A phenylalanine on a helix, close to the end of a loop, is the landmark of this site on the phage gp6-like head-tail connector protein from Ligilactobacillus. The binder is a nanobody, numbered sequentially rather than by an antibody scheme. All structures and binding changes here are computed predictions, not observations.

Target: MEKDDFINSMLTYLHLDDDPETMQELTAIVDGSIATIINGINQSLTYDDLKADNQFIMALRTLVTQTYYDRELANGYSFGFLSYVAPLQAKYSEVGNDDETDS

Starting nanobody: QVQLVESGGGLVQAGGSLRLSCAASGSISDNDVVGWYRQAPGKQRELVAAILSRDTIEYADSVKGRFTLSRDNAKNTVYLQMNSLKPEDTAVYYCNVFRNTSYWGQGTQVTVSS

Backbone model:
């Protein structure tokens, strides 16, 4: 799913209007959520590497939804989000792991 | 860096119990999500139980009432008590700590025979 199509799908899923302020806020949440997921599975990946993976799209929808209702994630990551991320971590953890930045 | 070592797996008859341990060789903070995952042959890895932020514990529907997750902060160890085991619980069980990135153990095999 292209990123713009994903953002528009979130308007429907969250029952939001498409006014400019809402779109700015939603886009910021989506961008932050993409970075969070990629950092948690494999920092060498990009959105384009993952956009065809339905498990990635579901993880992203779950995190965006949680962040929309709890901007500071005061309760941390949800069980649902972690459930979608688990297969991604197993699938992508081998790609690019040889070049870890902290080592 | 966090290294995780799982233990306590083995062969058990249906209806039996096992206790899995995950020893961490590094600090686990209250903001880390600690959990147990499992993967059966030919299936995707699935989340079984997790200690979420704020010490909330949640379980997959398939294990609720049978599995209990606990933590011993003094020993830097997380436990998964598995009761009333079924053949469907047969899998490699992995410990995971999720922070900025994931830290995985090597896994421990649990085999439940009928």
């Amino acid at each position: 799913m292209e990123k713009d199509d994903f953002i528009n799908s979130m308007l429907t899923y969250l029952h939001l209007d498409d006014d400019p302020e809402t779109m700015q806020e939603l886009t910021a949440i989506v961008d932050g959520s993409i970075a969070t997921i990629i950092n948690g599975i494999n920092q060498s990946l990009t959105y384009d590497d993952l956009k065809a993976d339905n498990q990635f799209i579901m993880a992203l929808r779950t995190l965006v939804t949680q962040t929309y209702y709890d901007r500071e994630l005061a309760n941390g990551y949800s069980f649902g989000f972690l459930s979608y991320v688990a297969p991604l971590q197993a699938k992508y953890s081998e790609v690019g792991n040889d070049d870890e930045t902290d080592s | 860096q966090v290294q995780l070592v799982e233990s306590g797996g083995g062969l058990v008859q249906a209806g039996g119990s096992l206790r899995l341990s995950c020893a961490a060789s590094g600090s686990i903070s209250d903001n880390d999500v600690v959990g147990w995952y499992r993967q059966a042959p030919g299936k995707q890895r699935e989340l079984v139980a997790a200690i979420l932020s704020r010490d909330t514990i949640e379980y997959a529907d398939s294990v609720k009432g049978r599995f209990t997750l606990s933590r011993d902060n003094a020993k830097n160890t997380v436990y998964l008590q598995m009761n009333s085991l079924k053949p469907e619980d047969t899998a490699v069980y992995y410990c995971n700590v999720f922070r900025n990135t994931s830290y995985w153990g090597q896994g421990t095999q649990v085999t439940v025979s009928s």

The landmark is the target's F79. Each variant is made from the template, meaning the best design so far, and compared with it.

## Variant 1

Problem: Does V33L give the target a stronger predicted partner than the template?

Solution: No, a weaker one. The binder's V33, in CDR1, rests against target L82, and with leucine the complex cannot be modelled reliably. The longer side chain may crowd this spot.

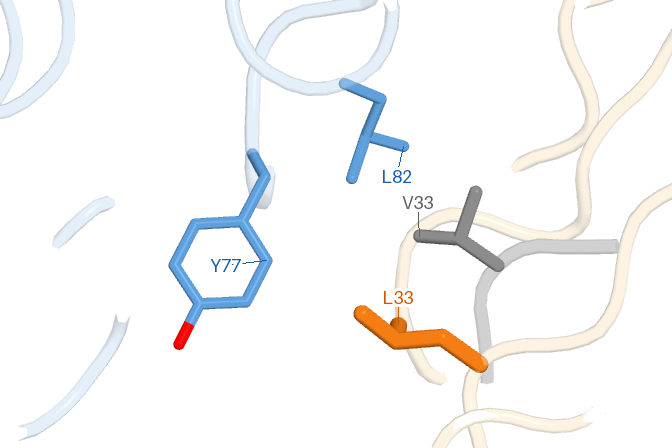
V33L near target Y77 and L82, with the old side chain gray, the new one orange and the target's residues blue. Dashes in these pictures mark polar contacts in a single prediction; a bond that most other predictions lack is treated as absent in the text.

## Variant 2

Problem: If we make N96Y, do we lose predicted affinity?

Solution: Yes, it falls. The binder's N96, in CDR3, only grazes target Q89. Tyrosine leaves the binding mode uncertain, perhaps because its ring needs more room.

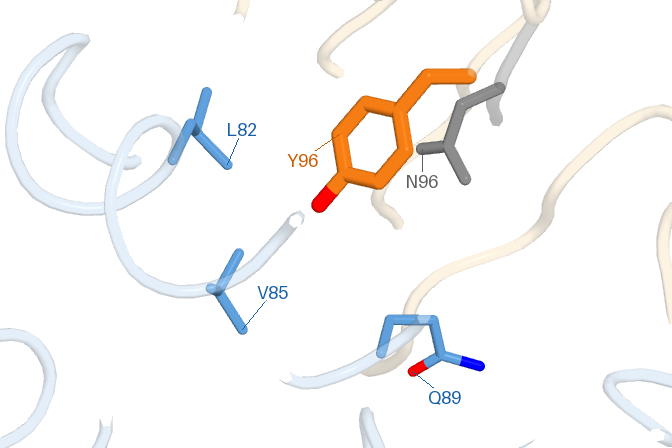
N96Y near target L82, V85 and Q89.

## Variant 3

Problem: Does E58L reduce the binder's predicted affinity?

Solution: Yes, it reduces it. The binder's E58, in CDR2, lies against target F79. Leucine might seem a natural neighbor for that ring, yet it yields no dependable arrangement.

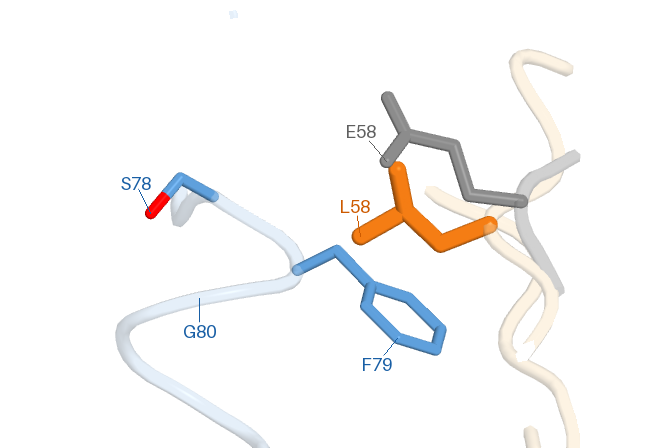
E58L, overlaid on the template's pose, near target S78, F79 and G80.

## Variant 4

Problem: Is the F98L variant a stronger predicted partner?

Solution: No, a weaker one. The binder's F98, in CDR3, meets target G40, Y77 and L82. Leucine gives no clear placement, suggesting that hydrophobicity cannot replace a broad ring.

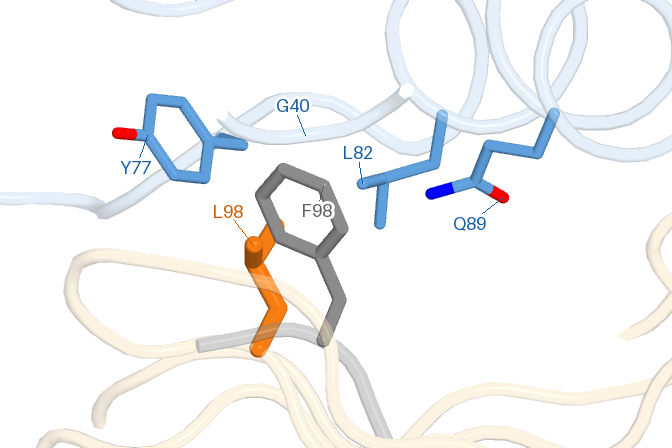
F98L near target G40, Y77, L82 and Q89.

## Variant 5

Problem: If we make F98H, do we lose modelled affinity?

Solution: Yes, it drops. Histidine keeps a ring where phenylalanine meets target G40, Y77 and L82, but the fit becomes uncertain. It is probably too small and polar for this patch.

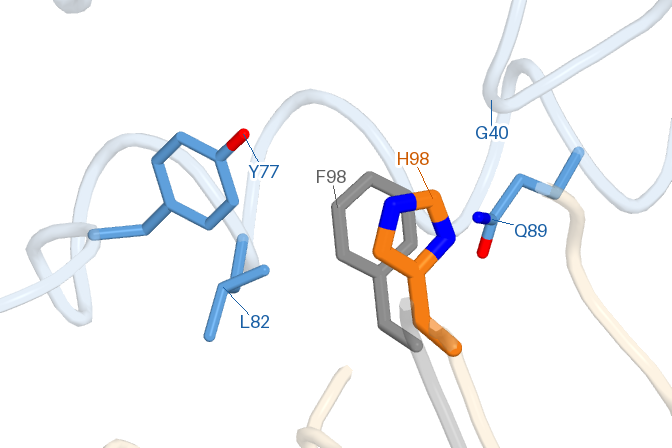
F98H near target G40, Y77, L82 and Q89.

## Variant 6

Problem: Does E58W reduce predicted affinity?

Solution: Yes, it does. Tryptophan could in principle stack on target F79, which the glutamate touches, but no reliable complex emerges. As leucine also fares poorly, the glutamate's charge or polarity may matter.

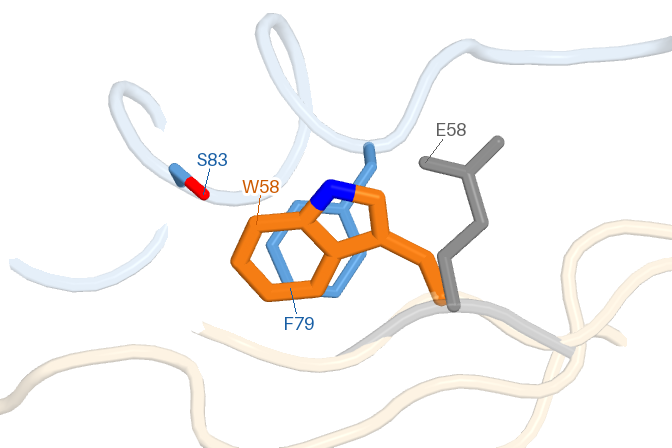
E58W, overlaid on the template's pose, near target F79 and S83.

## Variant 7

Problem: Does Y59R make a stronger predicted partner?

Solution: No, a weaker one. The binder's Y59, in CDR2, only brushes target F79, and arginine leaves the docking unresolved. So faint a contact does not explain the loss.

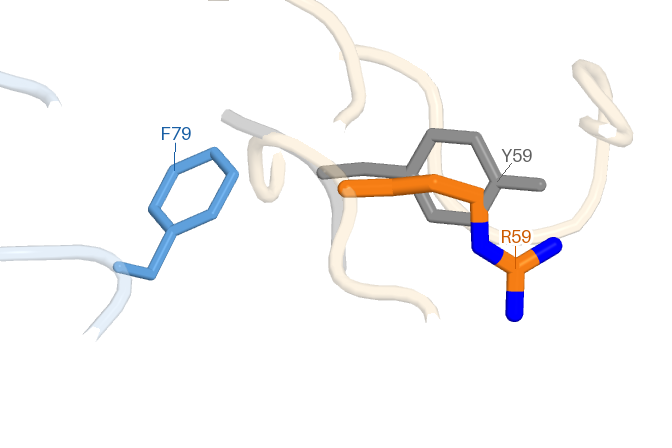
Y59R near target F79.

## Variant 8

Problem: If we make Y59W, do we lose computed affinity?

Solution: Yes, it falls. A larger ring replaces the tyrosine at the fringe of target F79, and the binder's position becomes doubtful. The contacts again offer no clear cause.

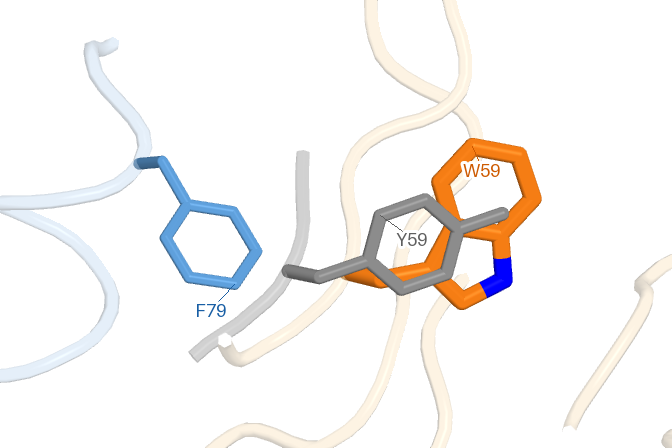
Y59W near target F79.

## Variant 9

Problem: Does S53R reduce predicted affinity?

Solution: No, it raises it. The binder's S53, in CDR2, scarcely reaches the target's loop at N75 and G76, whereas arginine settles against both, and binder R54 gains a hydrogen bond to N75. This firmer hold seems to outweigh the lost contacts of binder R45 with target A90 and binder F98 with target G40. S53R joins the template.

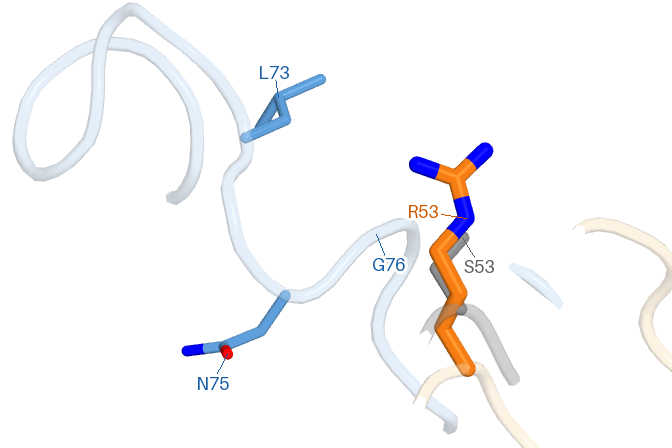
S53R near target L73, N75 and G76.

## Variant 10

Problem: Does L52F/Y59W/T101V give the target a stronger predicted partner?

Solution: No, a far weaker one. In the template, CDR2's L52 touches target F79 and Y59 skims it, while CDR3's T101 hydrogen-bonds to target Q89 and the backbone of G40. The variant cannot be placed reliably. Y59W is suspect, having fared poorly alone, but the mutations cannot be separated here.

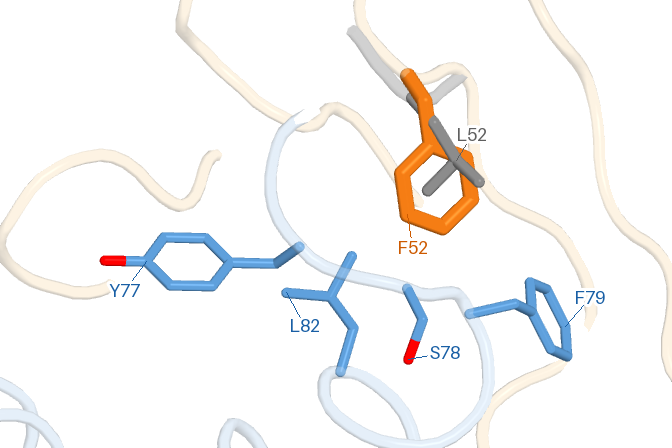
L52F, overlaid on the template's pose, near target Y77, S78, F79 and L82.

## Variant 11

Problem: If we make F98W, do we lose predicted affinity?

Solution: No, we gain a great deal. The binder's phenylalanine now touches target Y77 and L82; tryptophan keeps these and extends to T36, G40, F81 and V85. Binder R45 regains target A90, and binder S102 hydrogen-bonds to the backbone of target G40. The broad indole apparently fills a largely nonpolar hollow that smaller side chains leave open. F98W is carried forward.

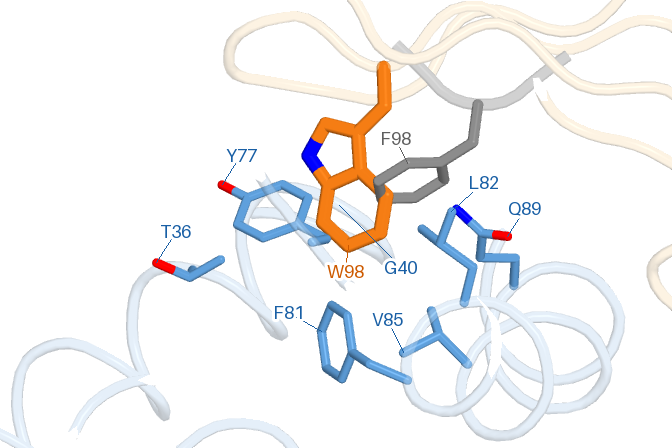
F98W near target T36, G40, Y77, F81, L82, V85 and Q89.

## Variant 12

Problem: Does V33T reduce modelled affinity?

Solution: No, it raises it. Threonine touches target L82 just as valine does, so the contacts do not explain the gain. Unlike leucine, it keeps valine's compact, branched shape, which may suit the space. V33T enters the template.

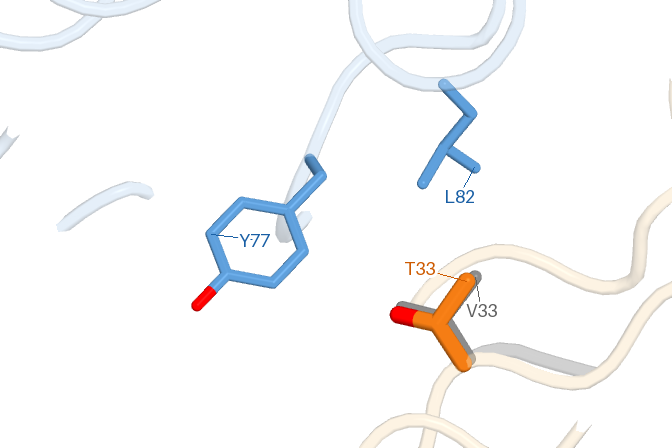
V33T near target Y77 and L82.

## Variant 13

Problem: Is the Y59E variant a stronger predicted partner?

Solution: No, a roughly equivalent one. Glutamate, like tyrosine, makes only glancing contact with target F79. A ring seems unnecessary at this binder position, though the template keeps Y59.

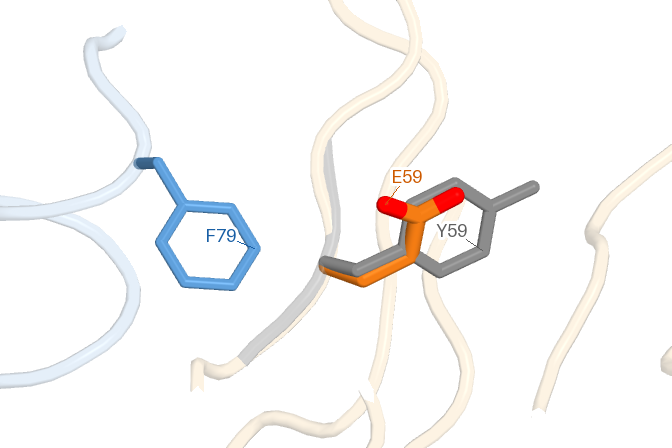
Y59E near target F79.

## Variant 14

Problem: If we make T33F/R53L/Y59F, do we lose predicted affinity?

Solution: Yes, it falls sharply. Binder F33 still touches target L82, and F59 still grazes target F79. At position 53, leucine keeps target G76 but gives up arginine's contact with N75 and its hydrogen bond to the L73 backbone. That loss and extra bulk at 33 are plausible causes, though neither is isolated.

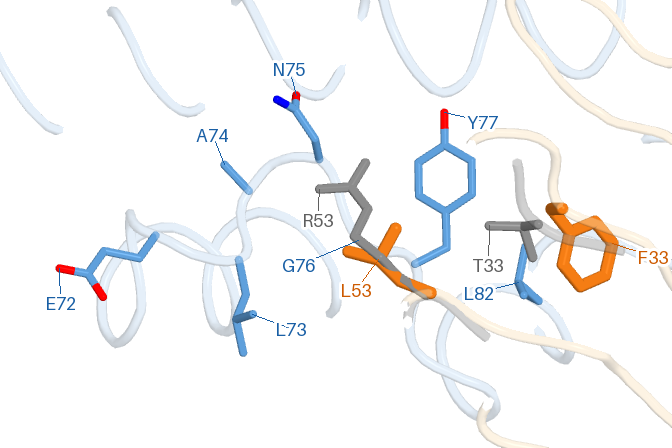
R53L and T33F near target E72 to Y77 and L82.

## Variant 15

Problem: Does L52F/T56R/T101V reduce predicted affinity?

Solution: No, it raises it. The binder's L52 has only marginal contacts in this template, whereas phenylalanine nestles against target Y77, S78, F79 and L82. CDR2's T56 has no lasting contact, but arginine hydrogen-bonds to the backbone of target N75 and Y77. V101 turns threonine's light touch on target N39 and Q43 into close packing, and binder R53 gains a bond to the target's E72 backbone.

In exchange, binder T33, L47 and A50 lose their contacts with target L82, S83 and F79, respectively. No single mutation can take the credit, and all three are carried forward. L52F and T101V also appear in variant 10, so their setting evidently matters.

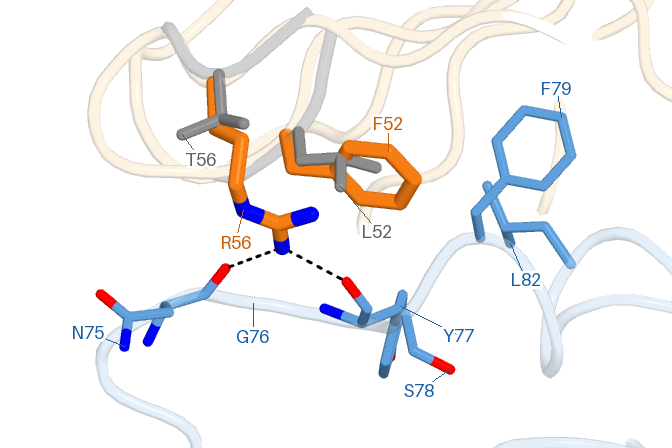
L52F and T56R near target N75 to F79 and L82.

## Variant 16

Problem: Does F52Y give the target a stronger predicted partner?

Solution: No, a much weaker one. Tyrosine keeps the ring's contacts with target Y77, S78, F79 and L82 and adds a hydrogen bond to the F79 backbone. However, binder R53 loses target G76, and binder R56 loses its bond to the target's Y77 backbone. Accommodating the hydroxyl may shift CDR2, costing more than the new bond returns.

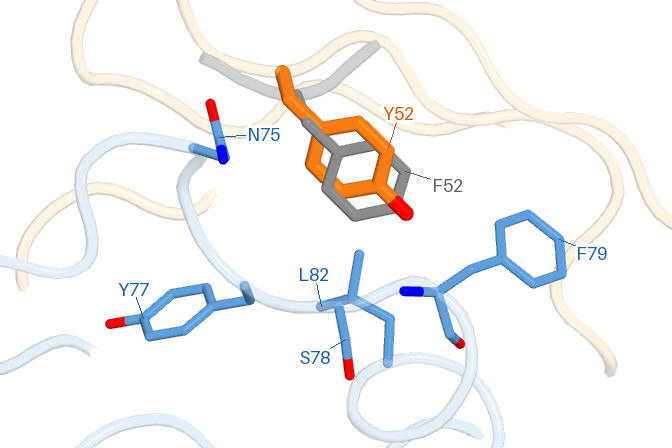
F52Y near target N75, Y77, S78, F79 and L82.

## Variant 17

Problem: If we make R56K/W98H/V101T, do we lose computed affinity?

Solution: Yes, it falls steeply. The mutations alter the binder's bonds to the backbone of target N75 and Y77, its large ring against Y77, F81 and L82, and its packing at N39 and Q43. No trustworthy arrangement results. W98H is a likely contributor, given histidine's earlier showing there, but its share is unknown.

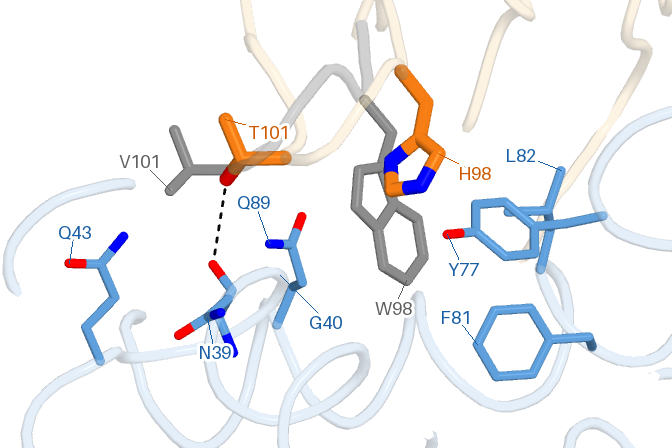
W98H and V101T near target N39, G40, Q43, Y77, F81, L82 and Q89.

## The best design

Variant 15 is the best overall, carrying V33T/L52F/S53R/T56R/F98W/T101V. Its interface is modelled with confidence, and it is predicted to bind far better than the starting nanobody.

Final nanobody: QVQLVESGGGLVQAGGSLRLSCAASGSISDNDTVGWYRQAPGKQRELVAAIFRRDRIEYADSVKGRFTLSRDNAKNTVYLQMNSLKPEDTAVYYCNVWRNVSYWGQGTQVTVSS

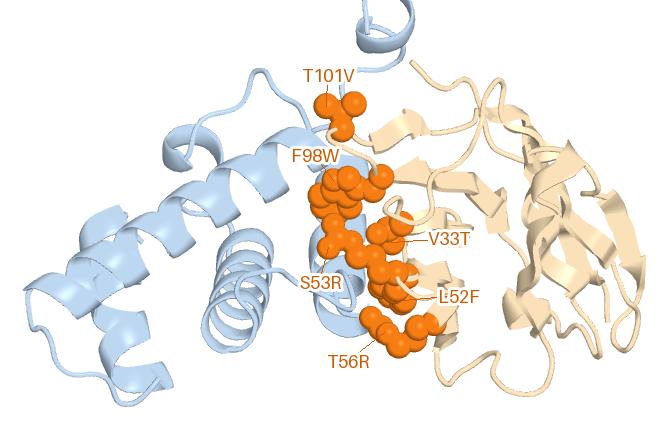
The final complex, with the target pale blue, the binder pale orange and side chains that differ from the start as orange spheres.

## What the target wants

The predictions favor large rings against the target's nonpolar surface. The clearest case is tryptophan at binder position 98, spanning target T36, G40, Y77, F81, L82 and V85. Phenylalanine at binder position 52 covers target Y77 to F79 and L82. The target's loop from E72 to Y77 offers backbone groups that suit long hydrogen-bond donors, here arginines at binder positions 53 and 56. Valine at binder position 101 meets target N39 and Q43, although the gains from F52, R56 and V101 are seen only together.

Around this core, binder L47 and E58 flank target F79, and binder S102 and W104 meet target Q89. Framework residues Y37, Q44 and R45 contact target A86, Q55 and P87, and A90, respectively.

The predictions favor keeping binder position 33 compact, preferably threonine, and retaining E58 and N96. They disfavor leucine or histidine at 98, tyrosine at 52, leucine or tryptophan at 58, tyrosine at 96, and arginine or tryptophan at 59. An added hydrogen bond is no guarantee of better predicted binding when neighboring contacts are lost with it.